Client: The target is an RRM domain of mouse RNA-binding protein 12B-A: LCIYIRNLPFDVTKGEVQKFFADFSLVEDDIYLLCDDKGVGLGEALVRFKSEEQAMKAERLNRQRFLGIEVLLRLISE

The starting design is a 90-residue minibinder: SAARRRRARRDRRIFLRAARRLKREIERANGRATRREFERIVNENVRELLEKHPSIAASARFEGDTLIFRMKFRGAGVGKAVTMRIRARQ

Co-folded model of the target and the binder:
């Protein structure tokens, strides 16, 4: 399972996403930042978790604030 | 192709309409609500936009009293991002 994240800064880094999910011990290969056809960030990411239980726990961060605005998280199937 | 051009025009119309509606809703609330209520309204409208339009990518943040909002259509036929800067008023 993955978590799909929206409403991130368009220039978000994998490190910032890792910090947001600090309790889950993600590595950079678990994080995929979405970009347009010119390589410009979309403010979206896919994050892979080791188990369904971890992904469900991570989804509880839905609507937590990132720079004053709520990020949106949803569980999705790969 | 003609089909590709028709889709691009339709997508652009949908995108611009969504941007105008969001701006209108945010500005309607600005100056009539406390800062905390204004932030809640912004978050609600951004969430609704993103849920209604899976083809739209968006990013919002506050820098001090200024809301910075950026939208982009994910599809290949829409080339431009829209950036809005709205100063929060009490």
């Amino acid at each position: 399972l993955c978590i799909y994240i929206r409403n991130l800064p368009f220039d978000v880094t994998k490190g910032e996403v890792q910090k947001f999910f600090a309790d889950f011990s993600l590595v950079e290969d678990d994080i995929y930042l979405l970009c347009d056809d010119k390589g410009v960030g979309l403010g979206e990411a896919l994050v892979r978790f080791k188990s369904e239980e971890q992904a469900m726990k991570a989804e509880r961060l839905n609507r937590q604030r990132f720079l004053g605005i709520e990020v949106l998280l949803r569980l999705i199937s790969e | 192709s003609a089909a590709r051009r028709r889709r691009a025009r339709r997508d652009r119309r949908i995108f611009l309409r969504a941007a105008r509606r969001l701006k209108r809703e945010i500005e309607r609330a600005n100056g009539r609500a406390t800062r905390r209520e204004f932030e809640r309204i912004v978050n609600e409208n951004v969430r609704e936009l993103l849920e209604k339009h899976p083809s739209i990518a968006a990013s919002a943040r506050f820098e001090g009293d200024t809301l910075i909002f950026r939208m982009k259509f994910r599809g290949a036929g829409v080339g431009k991002a829209v950036t809005m800067r709205i100063r929060a008023r009490q």

How does it sit?

Consultant: Nothing here is measured; the structures and all effects on binding are computed. The binder's second helix lies against target R6, N7, I69 and L72, while its two strands reach target F10 and L42. Salt bridges surround these contacts.

Client: Binder A60, in the first strand, touches target I69 and hydrogen-bonds to target N7 through its backbone. Does binding survive A to I at position 60 intact?

Consultant: No, it is predicted to weaken, and no reliable pose emerges. Branched isoleucine may be too bulky where the strand approaches the target.

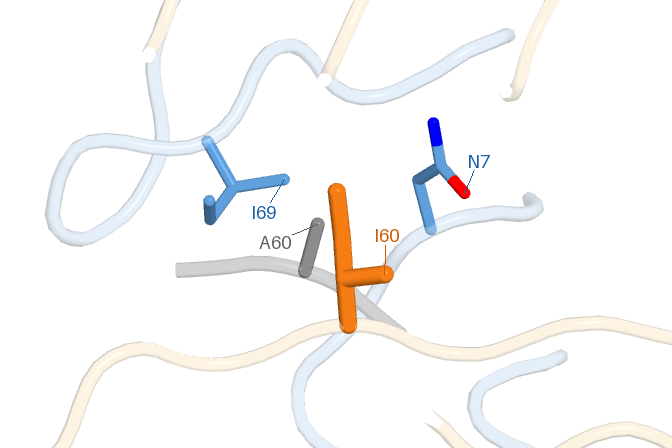
A to I at position 60, with the old side chain gray, the new one orange, and target N7 and I69 blue. These views use one predicted model apiece and draw its polar contacts as dashes; the text follows the consensus of the predictions, so the two can differ.

Client: In the second helix, binder L50 rests against target R6, N7 and L72, with a backbone hydrogen bond to that arginine. True or false: L to N at position 50 would boost affinity.

Consultant: False; predicted affinity drops sharply, and the binder's placement becomes uncertain. Polar asparagine probably cannot replace leucine's hydrophobic packing.

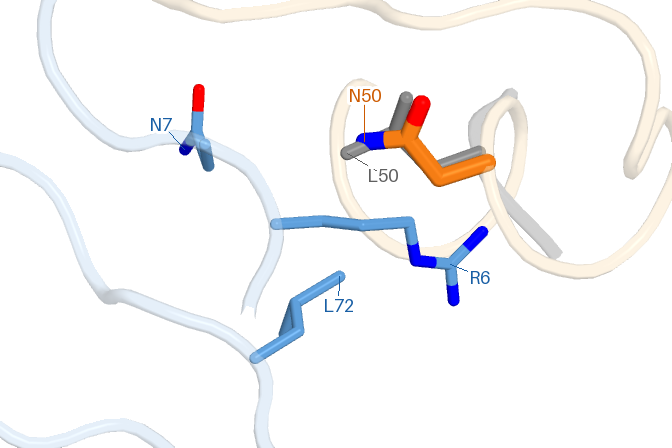
L to N at position 50, with target R6, N7 and L72.

Client: Binder E39, on the same helix, forms a salt bridge with target R65. In what direction, if any, would E to L at position 39 move binding?

Consultant: Downward, in the prediction, leaving no dependable pose. Leucine cannot pair with arginine's charge, which likely explains the loss.

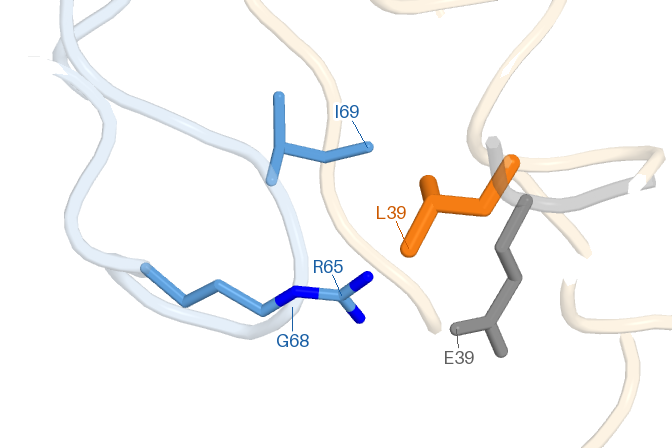
E to L at position 39, with target R65, G68 and I69.

Client: One design combines A to E at position 8, N to S at 43, L to A at 50 and R to T at 61. Binder A8 has no lasting contact, N43 meets target I69 and E70, position 50 sits as before, and binder R61 touches target L67. Does it retain less affinity than the baseline, still the starting design?

Consultant: Yes, it is expected to retain less, and its pose is unresolved. Shortening three interface side chains may cost packing, but no single mutation can be blamed.

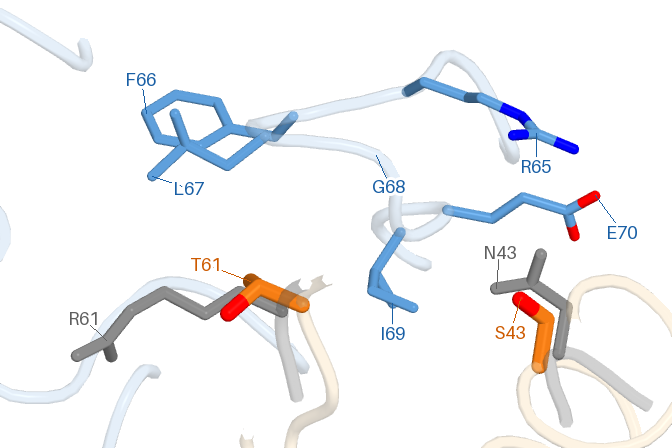
N to S at position 43 and R to T at 61, with target R65 through E70.

Client: Binder M71, in the second strand, makes no consistent target contact. With M to G at position 71, does the design bind more tightly than the baseline?

Consultant: Yes, far more tightly by prediction, so it becomes the baseline. Glycine only grazes target F10. Binder E39 and K72 gain packing against target G68 and L42 respectively, while binder S59 and R61 lose theirs against target P9 and L67. The benefit looks indirect: removing the side chain may let the binder settle differently.

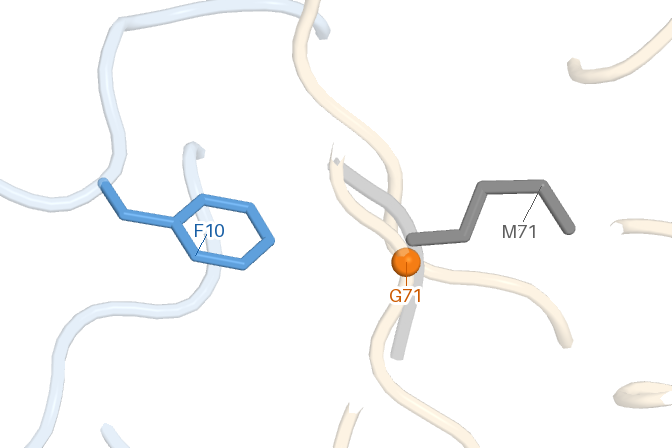
M to G at position 71, with target F10.

Client: Binder R47, in the second helix, lies against target L72 and the like-charged R63, and now pairs with target E70. Does binding survive R to E at position 47 intact?

Consultant: No, modelled binding weakens greatly, with no trustworthy pose. Glutamate might suit target R63, but it probably repels target E70 and gives up arginine's long packing surface.

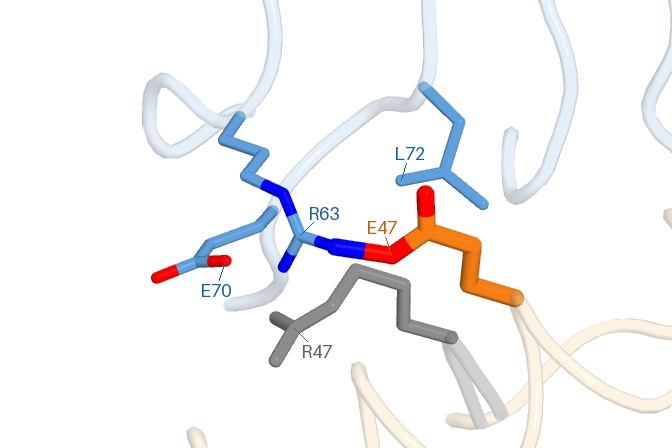
R to E at position 47, with target R63, E70 and L72.

Client: Binder L50 still contacts target R6, N7 and L72. True or false: L to R at position 50 would boost affinity.

Consultant: False; computed affinity falls steeply, and the pose is uncertain. A positive charge beside target R6 is likely unwelcome, especially if partly buried.

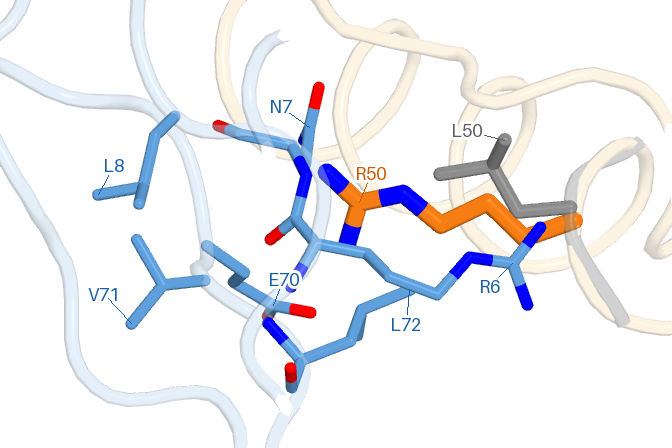
L to R at position 50, with target residues including R6, N7 and L72.

Client: Binder R70, in the second strand, leans on target F10. Which way, if any, would R to E at position 70 move binding?

Consultant: Upward, the prediction says, and this mutation joins the baseline. Glutamate still touches target F10. Binder H53 gains a backbone hydrogen bond to target R6, and binder S59 engages target P9 and the F10 backbone. However, binder A60 loses its bond to target N7, and binder R61 a salt bridge with target D11. Perhaps easing this sheet's crowded positive charge helps it seat.

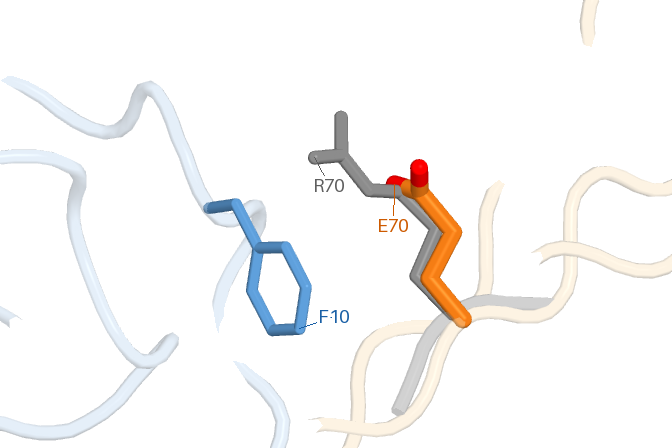
R to E at position 70, with target F10.

Client: Binder R36, in the second helix, sits near another positive residue, target R65. With R to A at position 36, does the design retain less affinity than the baseline?

Consultant: Yes, it is predicted to retain less, despite removing that repulsion. Alanine makes no stable contact. Binder A60 regains target N7 and I69, but binder V42 loses target I69, and binder H53 and I56 lose backbone bonds to target R6. The arginine may help position the helix.

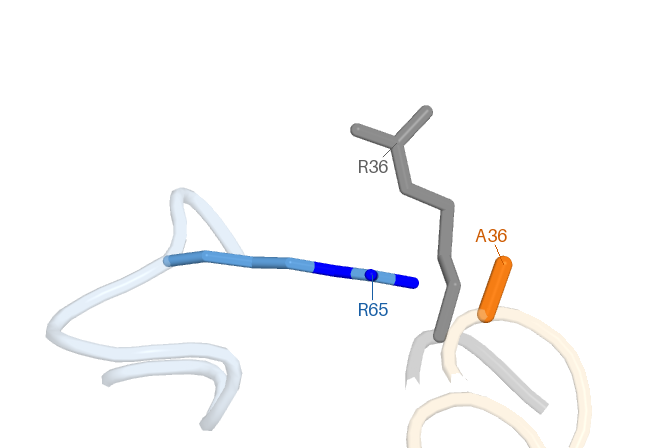
R to A at position 36, with target R65.

Client: Take L to Y at position 50, I to L at 56, S to A at 59 and F to Y at 62. Binder L50 and I56 bond to target R6, binder S59 to the backbone of target L8 and F10, and binder F62 touches target I69. Does this design bind more tightly than the baseline?

Consultant: No, far less tightly in the model, without a clear pose. Crowding by the tyrosines and loss of serine's hydroxyl are plausible causes that cannot be separated here.

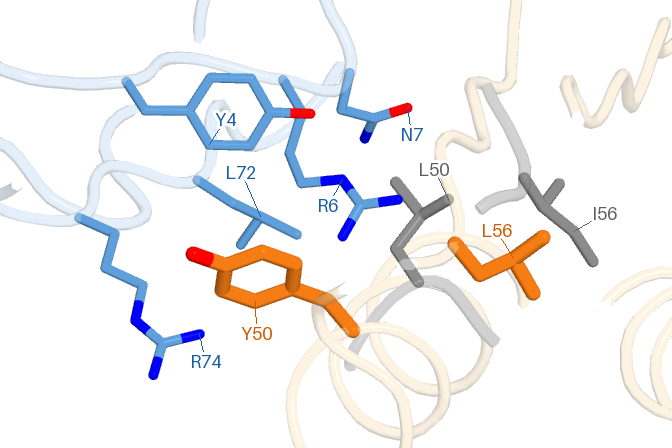
L to Y at position 50 and I to L at 56, with target Y4, R6, N7, L72 and R74.

Client: Binder R47 and L50 both touch target L72, binder E51 skims target R6, and binder A57 meets target L42. Does binding survive R to M at position 47, L to E at 50, E to D at 51 and A to I at 57 together?

Consultant: No, it is predicted to weaken severely, and no convincing pose remains. Charge at position 50 is a suspect, though the other mutations may contribute.

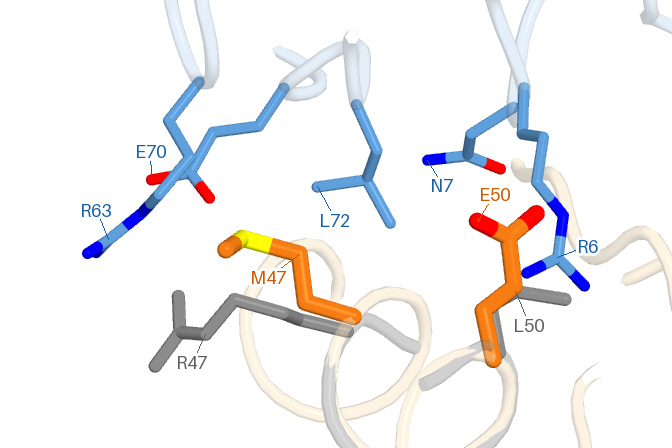
R to M at position 47 and L to E at 50, with target R6, N7, R63, E70 and L72.

Client: True or false: L to D at position 50, replacing the leucine against target R6, N7 and L72, would boost affinity.

Consultant: False; expected affinity plunges, and the binder has no settled placement. Although aspartate could in principle pair with target R6, the site seems to need leucine's shape and nonpolar surface.

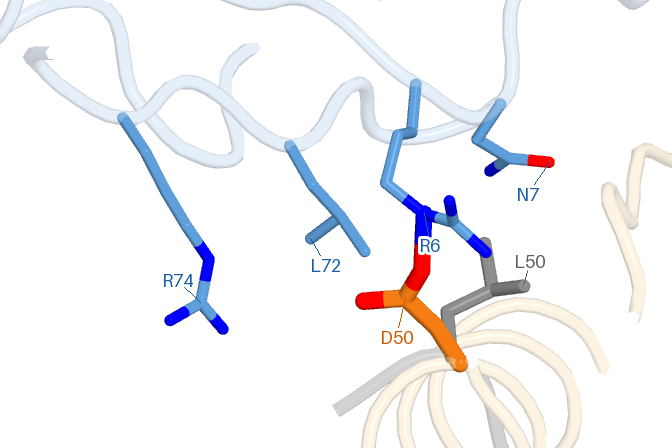
L to D at position 50, with target R6, N7, L72 and R74.

Client: Binder G71 just brushes target F10. In what direction, if any, would G to L at position 71 move binding?

Consultant: Steeply downward, by prediction. Leucine finds no lasting partner. Binder A60 gains target I69, but binder E39, V42 and R47 lose their respective contacts with target G68, I69 and E70. As with methionine, bulk here may shift how the helix meets the target.

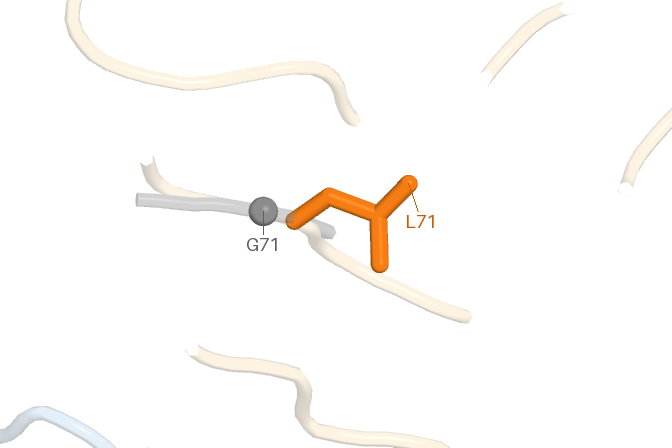
G to L at position 71, with no target residue near enough to draw.

Client: Binder A57, in the first strand, sits against target L42. With A to I at position 57, does the design retain less affinity than the baseline?

Consultant: Yes, its computed affinity is lower. Isoleucine reaches both target F10 and L42, and binder A60 bonds to target N7 again. Yet binder H53 loses its bond to target R6, and binder S59 loses target P9 and the F10 backbone. The larger side chain may nudge the strand out of place.

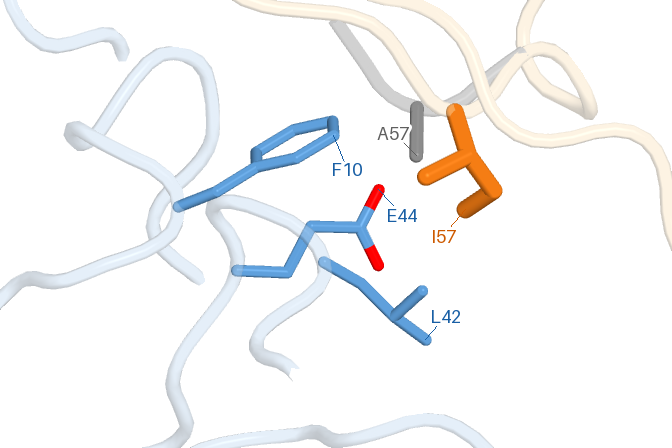
A to I at position 57, with target F10, L42 and E44.

Client: Consider R to A at position 32, R to D at 40, E to A at 70 and A to V at 88. Of these binder residues, only E70 has a regular contact, with target F10. Does this design bind more tightly than the baseline?

Consultant: Yes, more tightly as modelled, and all four mutations carry forward. Binder D40 forms a salt bridge with target R65, binder A70 keeps target F10, and loop positions 32 and 88 stay unengaged. Binder R36 and A60 gain packing against target R65 and I69 respectively. The new charge pair is a plausible cause, but no design isolates it.

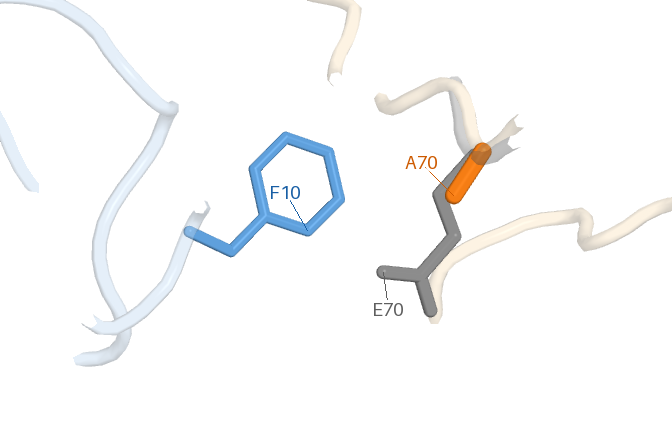
E to A at position 70, with target F10.

Client: Binder D40 and R47 pair with target R65 and E70 respectively, while binder L50 presses against target R6 and binder P54 hardly reaches it. Does binding survive D to E at position 40, R to M at 47, L to D at 50 and P to D at 54?

Consultant: No, predicted binding is much weaker, with no reliable pose. Aspartate at position 50 is very damaging alone and may suffice to explain this.

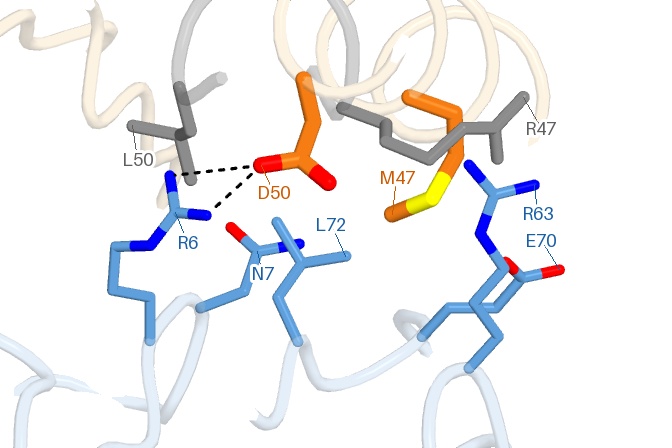
R to M at position 47 and L to D at 50, with target R6, N7, R63, E70 and L72.

Client: Which design ranks best overall?

Consultant: The one carrying A32, D40, A70, G71 and V88, with a confident interface and far better predicted binding than the start: SAARRRRARRDRRIFLRAARRLKREIERANGAATRREFEDIVNENVRELLEKHPSIAASARFEGDTLIFAGKFRGAGVGKAVTMRIRVRQ

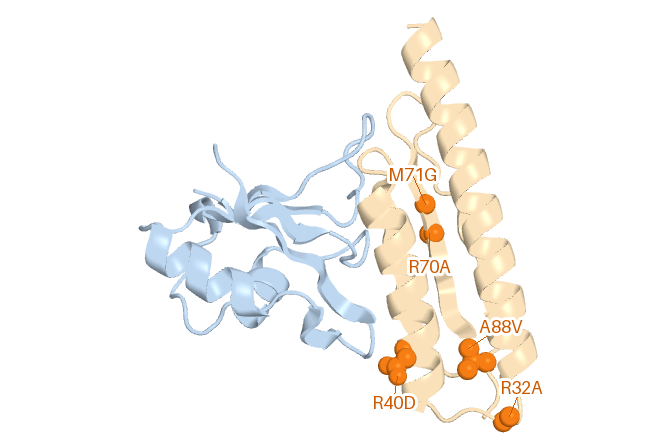
The final complex, with the target pale blue, the binder pale orange, and side chains that differ from the start as orange spheres.

Client: What does this target want from a binder?

Consultant: On the binder's second helix, the predictions favor leucine at 50 against target R6, N7 and L72, arginine at 47 reaching target E70, and acidic residues at 39 and probably 40 facing target R65. Arginine at 36 is preferred to alanine despite its charge.

In the strands, they favor small residues: alanine at 57 and 60, and especially glycine at 71. At binder position 70, glutamate outranks arginine, and alanine appears acceptable. Binder N43, S59 and F62 supply hydrogen bonds or packing, though none is varied alone.

They argue against polar or charged replacements at 50, charge reversal at 47, losing the acid at 39, and bulk at 57, 60 or 71, even where it adds a contact.